The target is a NIPSNAP family protein from Streptomyces.

Target sequence: MITCVIDYTIDPAKIDAFEEFARRWIDLVNRHGGTHHGYYLPGEGASDKALALFSFPDLASYERYRMLFGQDPEFIAADAVRDDSSCVIRYERTFMRPLLPSDPQDSR

Starting nanobody binder, numbered sequentially along the chain: EVQLVESGGGLVQTGDSLRLSCAASGSTSLISSMAWFRQAPGKQRELVARVYKGGIERYADFAKVRFTISRDTAKQTVYLQMSSLRPEDTAVYYCAVFVFDDRYWGQGTQVTVSS

A model of the two together, with the target as the first chain:
Amino acid sequence: MITCVIDYTIDPAKIDAFEEFARRWIDLVNRHGGTHHGYYLPGEGASDKALALFSFPDLASYERYRMLFGQDPEFIAADAVRDDSSCVIRYERTFMRPLLPSDPQDSR
Amino acid sequence: EVQLVESGGGLVQTGDSLRLSCAASGSTSLISSMAWFRQAPGKQRELVARVYKGGIERYADFAKVRFTISRDTAKQTVYLQMSSLRPEDTAVYYCAVFVFDDRYWGQGTQVTVSS
């Protein structure tokens, strides 16, 4: 399993557009072979930071998903929400190996 | 890695036209879309226009009538034709390319529109 971690710097004045982009992207990941763990929006502290985490079973699943960027109409529409509003100033993507705390099947 | 070189900016008068050009080099075969953004003094960078590999074009509302994006896929070059320029169009114009979910920026070219 591989987890994609995206660090966003966002425009706080455009938070509604960022949330719409995020809702669309959660759905896209979940429908295209991934598991989205959510977007984490500004709370206390920095008003311009957000985080997204989603996982794929392997690199092959991730590669099939990313081939839809710029081609699939729903991916293009979600990109447009982000870009038309300019709600994202910068982002960085890191691939990480997850170490998750809970598996209900591990009754220890 | 993708490198971008913008050109075509300058000082013009209200009502003039300019054509911006951006050439992409490096690993360009996977470019999914190319775009122009702009950043005015004291403002955040904003989309002007974007063209996707499949030919779909998108424009910001302010650009729909006055600006035209186009690409030469063989040269991996994107153009922005700007007409009827106004002082509010004064900004640094940035080329961007998207390789799937990755975005690469050029250094920018200044456009200044005097009244």

Every structure and outcome here is computed rather than measured, with each effect judged by an interface score from a structure prediction model.

## Trial 1: CDR2 and CDR3

The binder substitutions R58->N, V99->T, F100->Y and D101->T give a design that is far inferior by the score. Originally, R58 forms a salt bridge with the target's D84, and D101 pairs with the target's R66 and R93. Neutral replacements cannot keep those bridges, though the variant has no reliable pose to show which change matters.

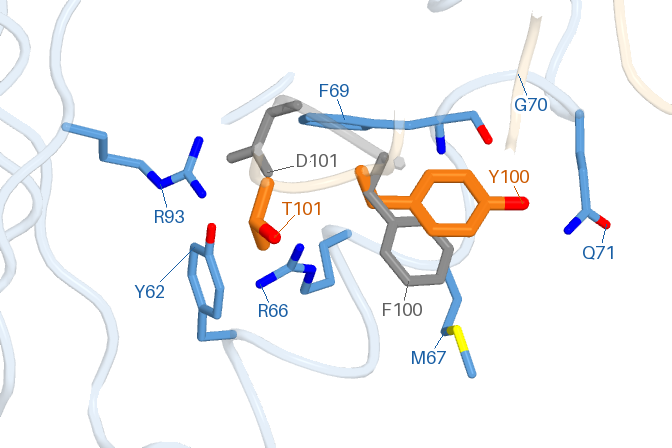
D101->T and F100->Y overlaid on the earlier pose near target Y62, R66 and R93, with old side chains gray, new ones orange and target residues blue. In every panel, a dashed line is a polar contact in that particular model; the text follows the consensus of the predictions, so the two can differ.

## Trial 2: Position 101

On its own, D101->N is far inferior to the parent sequence, the best design so far. The aspartate bridges the target's two arginines and hydrogen-bonds to its Y62. Asparagine has nearly the same shape but no charge, and the model can no longer place the binder confidently, suggesting that charge matters in this setting.

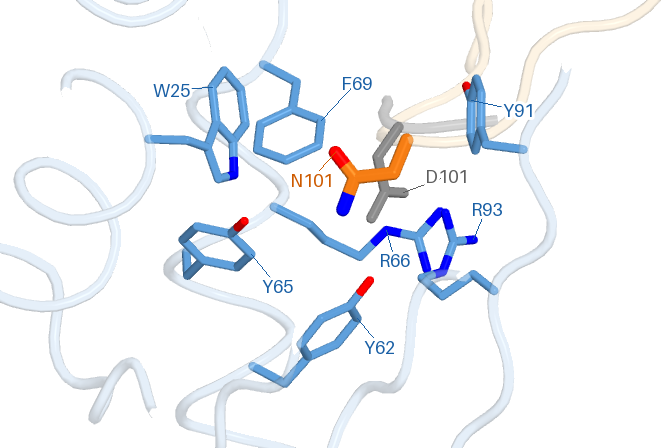
D101->N on the earlier pose, among target Y62, R66 and R93.

## Trial 3: Positions 32 and 100

Pairing S32->N with F100->P makes the design inferior. S32 only grazes the target, whereas F100 rests against target R66, M67 and F69. Proline removes that ring and constrains the loop, a plausible cost, but the new pose is uncertain and neither substitution is isolated.

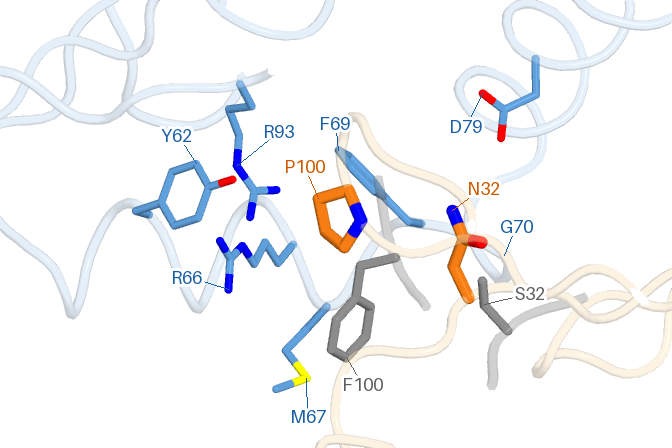
F100->P and S32->N beside target R66, M67 and F69.

## Trial 4: Position 52

Y52->F is inferior by the score. The tyrosine lies against target G70 and I76, and deleting its hydroxyl leaves no dependable pose. That packing alone does not explain why the hydroxyl matters.

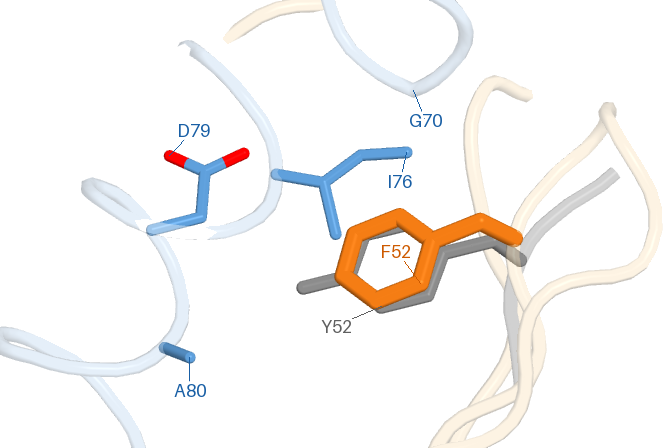
Y52->F near target G70, I76 and D79.

## Trial 5: Positions 56, 98, 100 and 103

Together, I56->V, F98->W, F100->Y and R103->E are superior, and all four enter the parent sequence. Y100 keeps the old ring's packing against target R66, M67 and F69. V56 and W98 make no consistent target contact, and E103 just brushes target Y91.

The unchanged binder residue Y52 gains a hydrogen bond to target D79, offering a possible role for its hydroxyl. No single substitution can take the credit.

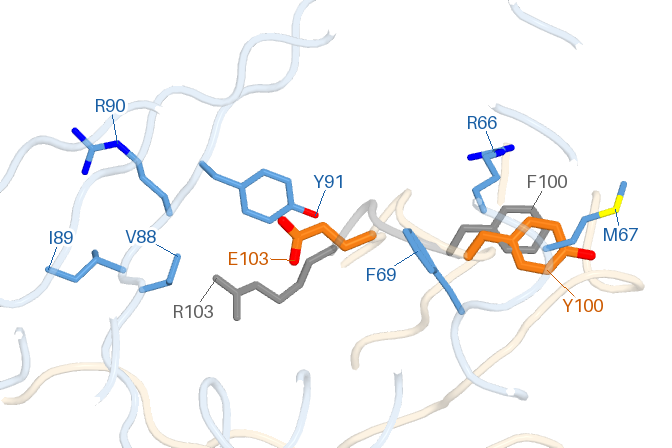
F100->Y and R103->E with target R66, M67, F69 and Y91.

## Trial 6: Positions 58 and 102

With R58->F and D102->S, the design is far inferior. Both old residues form salt bridges, R58 with target D84 and D102 with target R66 and R93. Removing charge pairs from two parts of the interface may be why no convincing pose emerges.

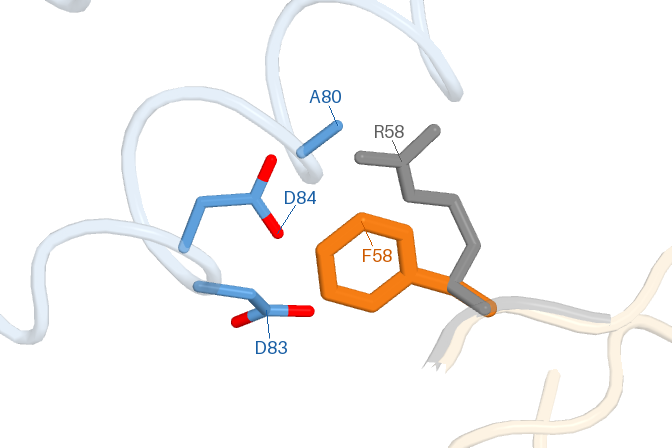
R58->F on the earlier pose, near target A80, D83 and D84.

## Trial 7: Position 32

The score rates S32->L inferior to the parent sequence. Leucine packs against target F69, which serine only skims, but the binder's Y100 loses its own contact with F69. The larger side chain seems to compete for a surface already in use.

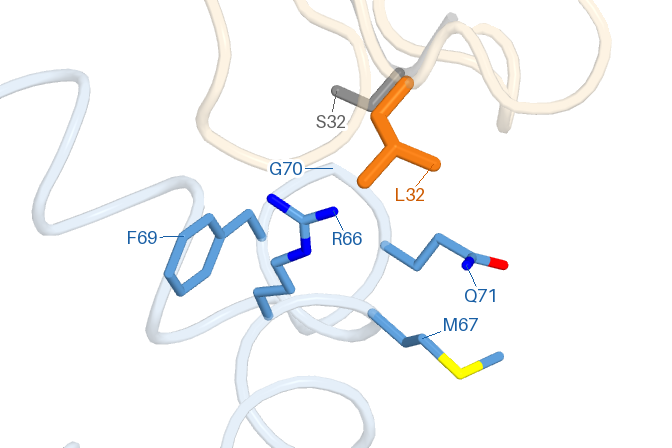
S32->L beside target F69 and G70.

## Trial 8: Positions 99 to 102

Rewriting CDR3 with V99->L, Y100->N, D101->Y and D102->L produces a far inferior design. N100 trades the ring's packing for a backbone hydrogen bond to target R66, while Y101 settles against target Y62 and F95. CDR3's salt bridges to target R66 and R93 all disappear, and the new contacts, including several outside this loop, apparently fail to compensate.

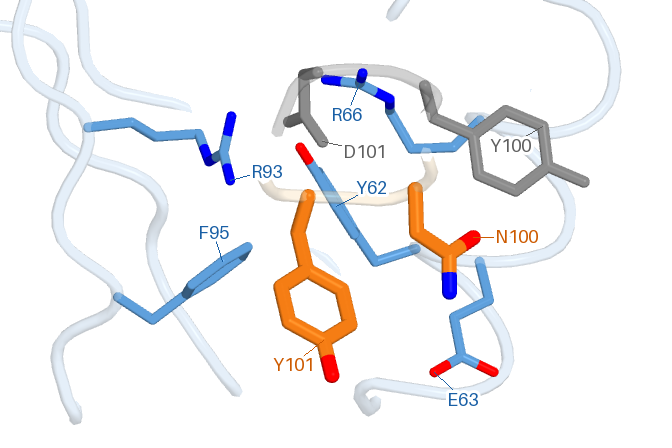
D101->Y and Y100->N near target Y62, R66, R93 and F95, with the old binder laid onto the new pose.

## Trial 9: Position 54

G54->N proves superior and is carried forward. Glycine has no steady contact here, but asparagine packs against target Q71 and hydrogen-bonds to its backbone. The binder's main chain at this position also bonds to that of target G70.

A small polar residue appears to suit this loop's exposed backbone, even though binder Q44 and D101 lose packing against target I89 and R66, respectively.

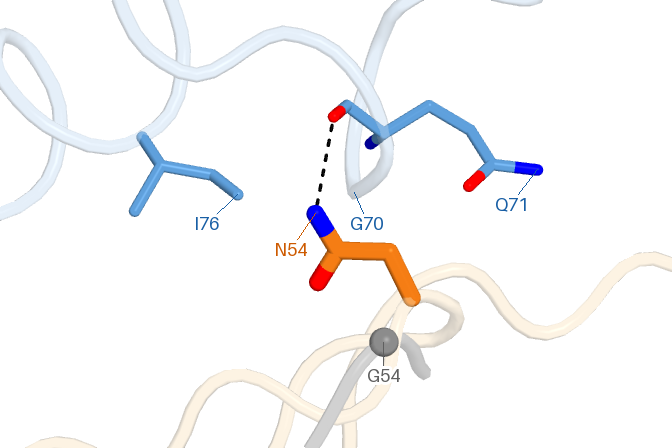
G54->N next to target G70 and Q71.

## Trial 10: Positions 32, 50, 100 and 102

The combination S32->P, R50->I, Y100->L and D102->T is far inferior by the score. It removes the charges that link R50 to target D83 and D102 to target R93, and alters two residues touching target F69. With no trustworthy pose, the costs cannot be separated.

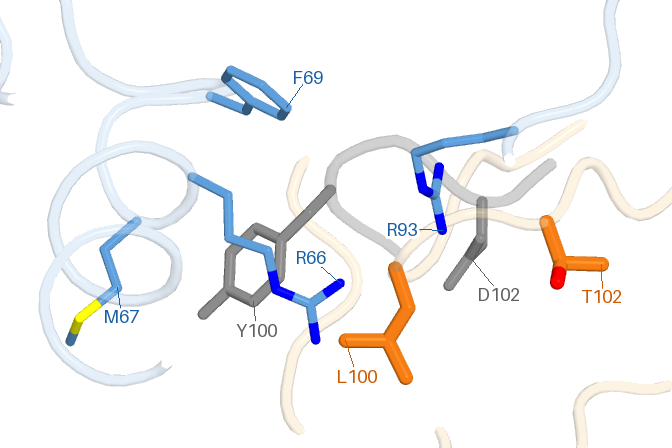
Y100->L and D102->T on the earlier pose, near target R66, M67, F69 and R93.

## Trial 11: Positions 54 and 101

N54->F with D101->E comes out far inferior. F54 still touches target Q71 but loses both hydrogen bonds to that loop. E101 keeps its bonds to target Y62 and R66, yet loses the R93 salt bridge and the backbone bonds to target Y91 and R93. The longer glutamate may fit poorly despite its charge, although F54 could account for much of the decline.

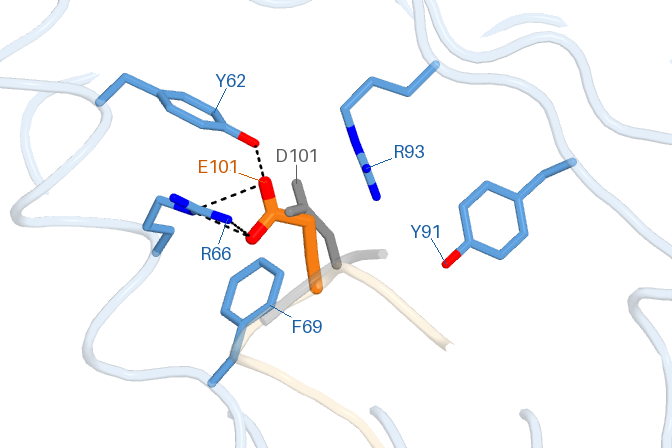
D101->E among target Y62, R66, Y91 and R93.

## Trial 12: CDR1 and CDR3

S32->T, W98->F, Y100->V and D101->S leave the score about level, and the parent sequence stays. S101 retains only a backbone bond to target R93, and binder D102 also loses its salt bridge there.

In exchange, binder V99 and V100 form backbone hydrogen bonds to target R66, T32 adds packing on target M67, and E103 hydrogen-bonds to target Y91. D101 is therefore replaceable in some settings, perhaps when its neighbors find another way to hold on.

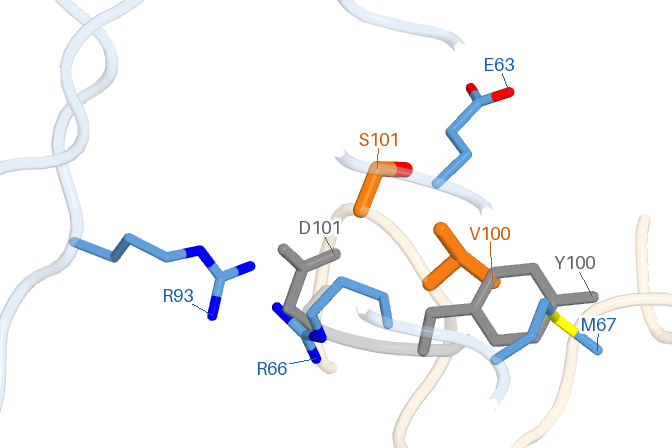
Y100->V and D101->S near target E63, R66, M67 and R93, with the old binder laid onto the new pose.

## Trial 13: Position 52 and CDR3

A design carrying Y52->N, Y100->P, D101->R and D102->N is far inferior. It gives up two packing rings and two acidic groups, and puts a positive charge where aspartate faces target R66 and R93. Repulsion may contribute, but the pose is too uncertain to tell.

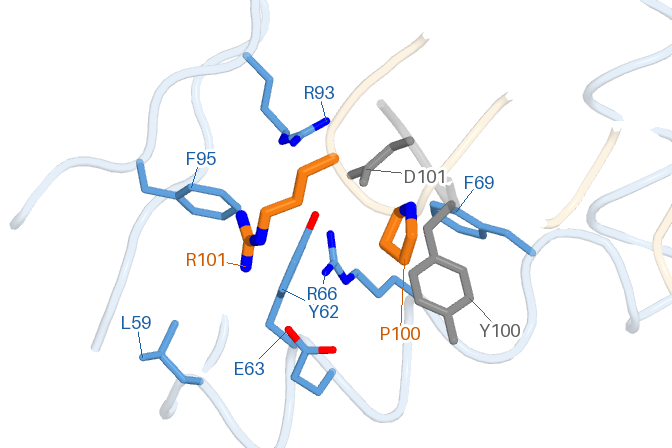
D101->R and Y100->P on the earlier pose, near target Y62, R66 and R93.

## Trial 14: Positions 30 and 53

L30->R and K53->A are jointly superior by the score, and both are kept. Leucine makes no lasting target contact, while arginine reaches target E63 to form a salt bridge. A53 gives up lysine's packing on target Q71 and its backbone bond to G70. The new charge pair is a plausible source of the gain, though neither substitution is tested alone.

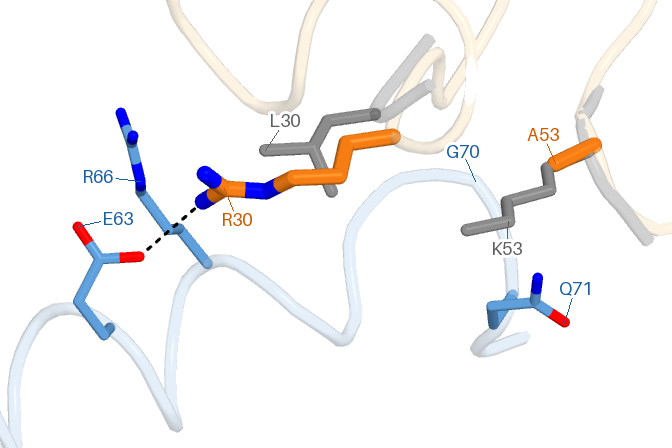
K53->A and L30->R with target E63, G70 and Q71.

## Trial 15: Positions 102 and 103

Making the substitutions D102->N and E103->Q yields an inferior design. Q103 still packs on target Y91, but N102 exchanges salt bridges with target R66 and R93 for a hydrogen bond to R93. The binder's D101 loses its bridge to R66 too. Neutral amides seem a weaker match for this basic patch.

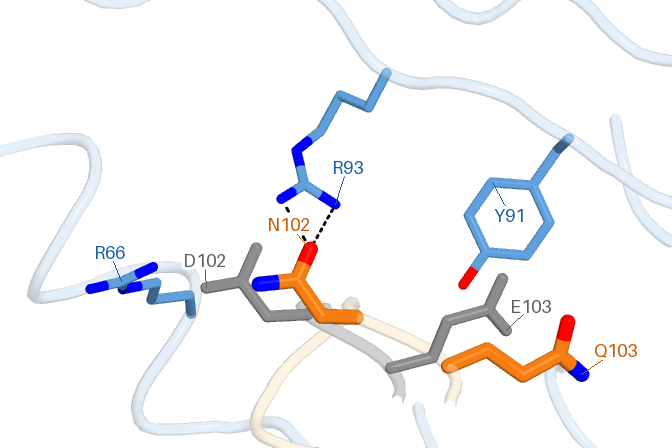
D102->N and E103->Q beside target R66, Y91 and R93.

## Trial 16: Position 54

By the score, N54->Y is far inferior. Tyrosine packs against target Q71 and hydrogen-bonds to it, but the bonds to the target's G70 and Q71 backbone vanish. Binder S32 and Y52 also lose packing on target F69 and D79, respectively. As with phenylalanine, a bulky ring may keep the two loops from meeting closely.

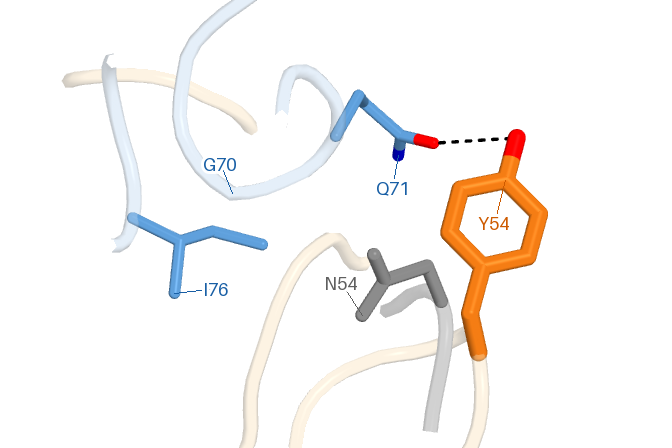
N54->Y next to target G70 and Q71.

## Trial 17: CDR1 and CDR2

R30->I, R50->K, Y52->S and N54->S add up to a far inferior design. Lysine preserves the charge facing target D83, but the other changes remove the side chains that bond to target E63, D79 and Q71. No clear pose remains to apportion the loss.

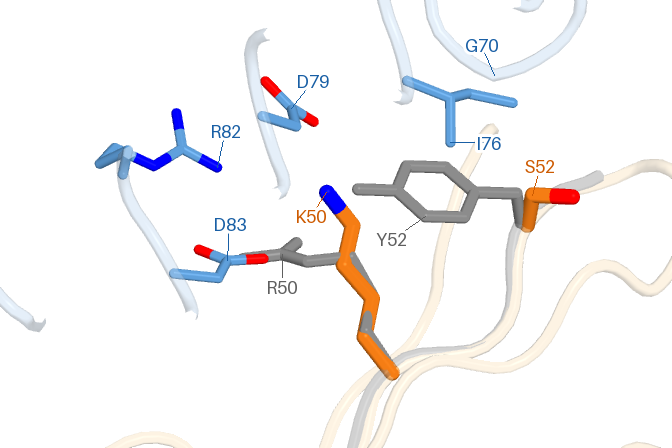
Y52->S and R50->K on the earlier pose, near target I76, D79, R82 and D83.

## What this target wants

The best design comes from trial 14. It carries L30->R, K53->A, G54->N, I56->V, F98->W, F100->Y and R103->E, has a confidently predicted interface, and is far superior to the start by the score.

Final sequence: EVQLVESGGGLVQTGDSLRLSCAASGSTSRISSMAWFRQAPGKQRELVARVYANGVERYADFAKVRFTISRDTAKQTVYLQMSSLRPEDTAVYYCAVWVYDDEYWGQGTQVTVSS

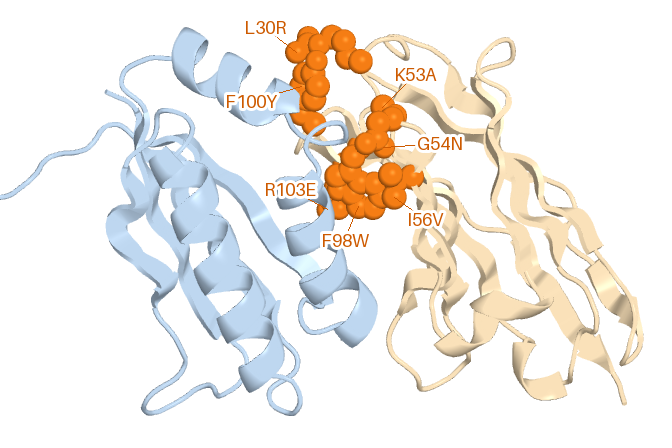
The final complex, with the target pale blue, the binder pale orange and side chains that differ from the start as orange spheres.

The predictions favor complementary charges. Aspartates at binder positions 101 and 102 meet target R66 and R93, while arginines at 30, 50 and 58 meet target E63, D83 and D84. Those arginines are only ever changed alongside other residues, so their individual value is less certain.

At the target's G70 and Q71 loop, the predictions favor asparagine at binder position 54 for its hydrogen bonds to the backbone. Nearby, they favor tyrosine at 52, with its ring on target I76 and its hydroxyl available to D79. Tyrosine at 100 covers target R66 and M67, though valine is tolerated with accompanying changes.

The changes to avoid, by these predictions, are aromatic rings at 54, leucine at 32, loss of the hydroxyl at 52, and neutralizing CDR3's acidic residues without compensating contacts.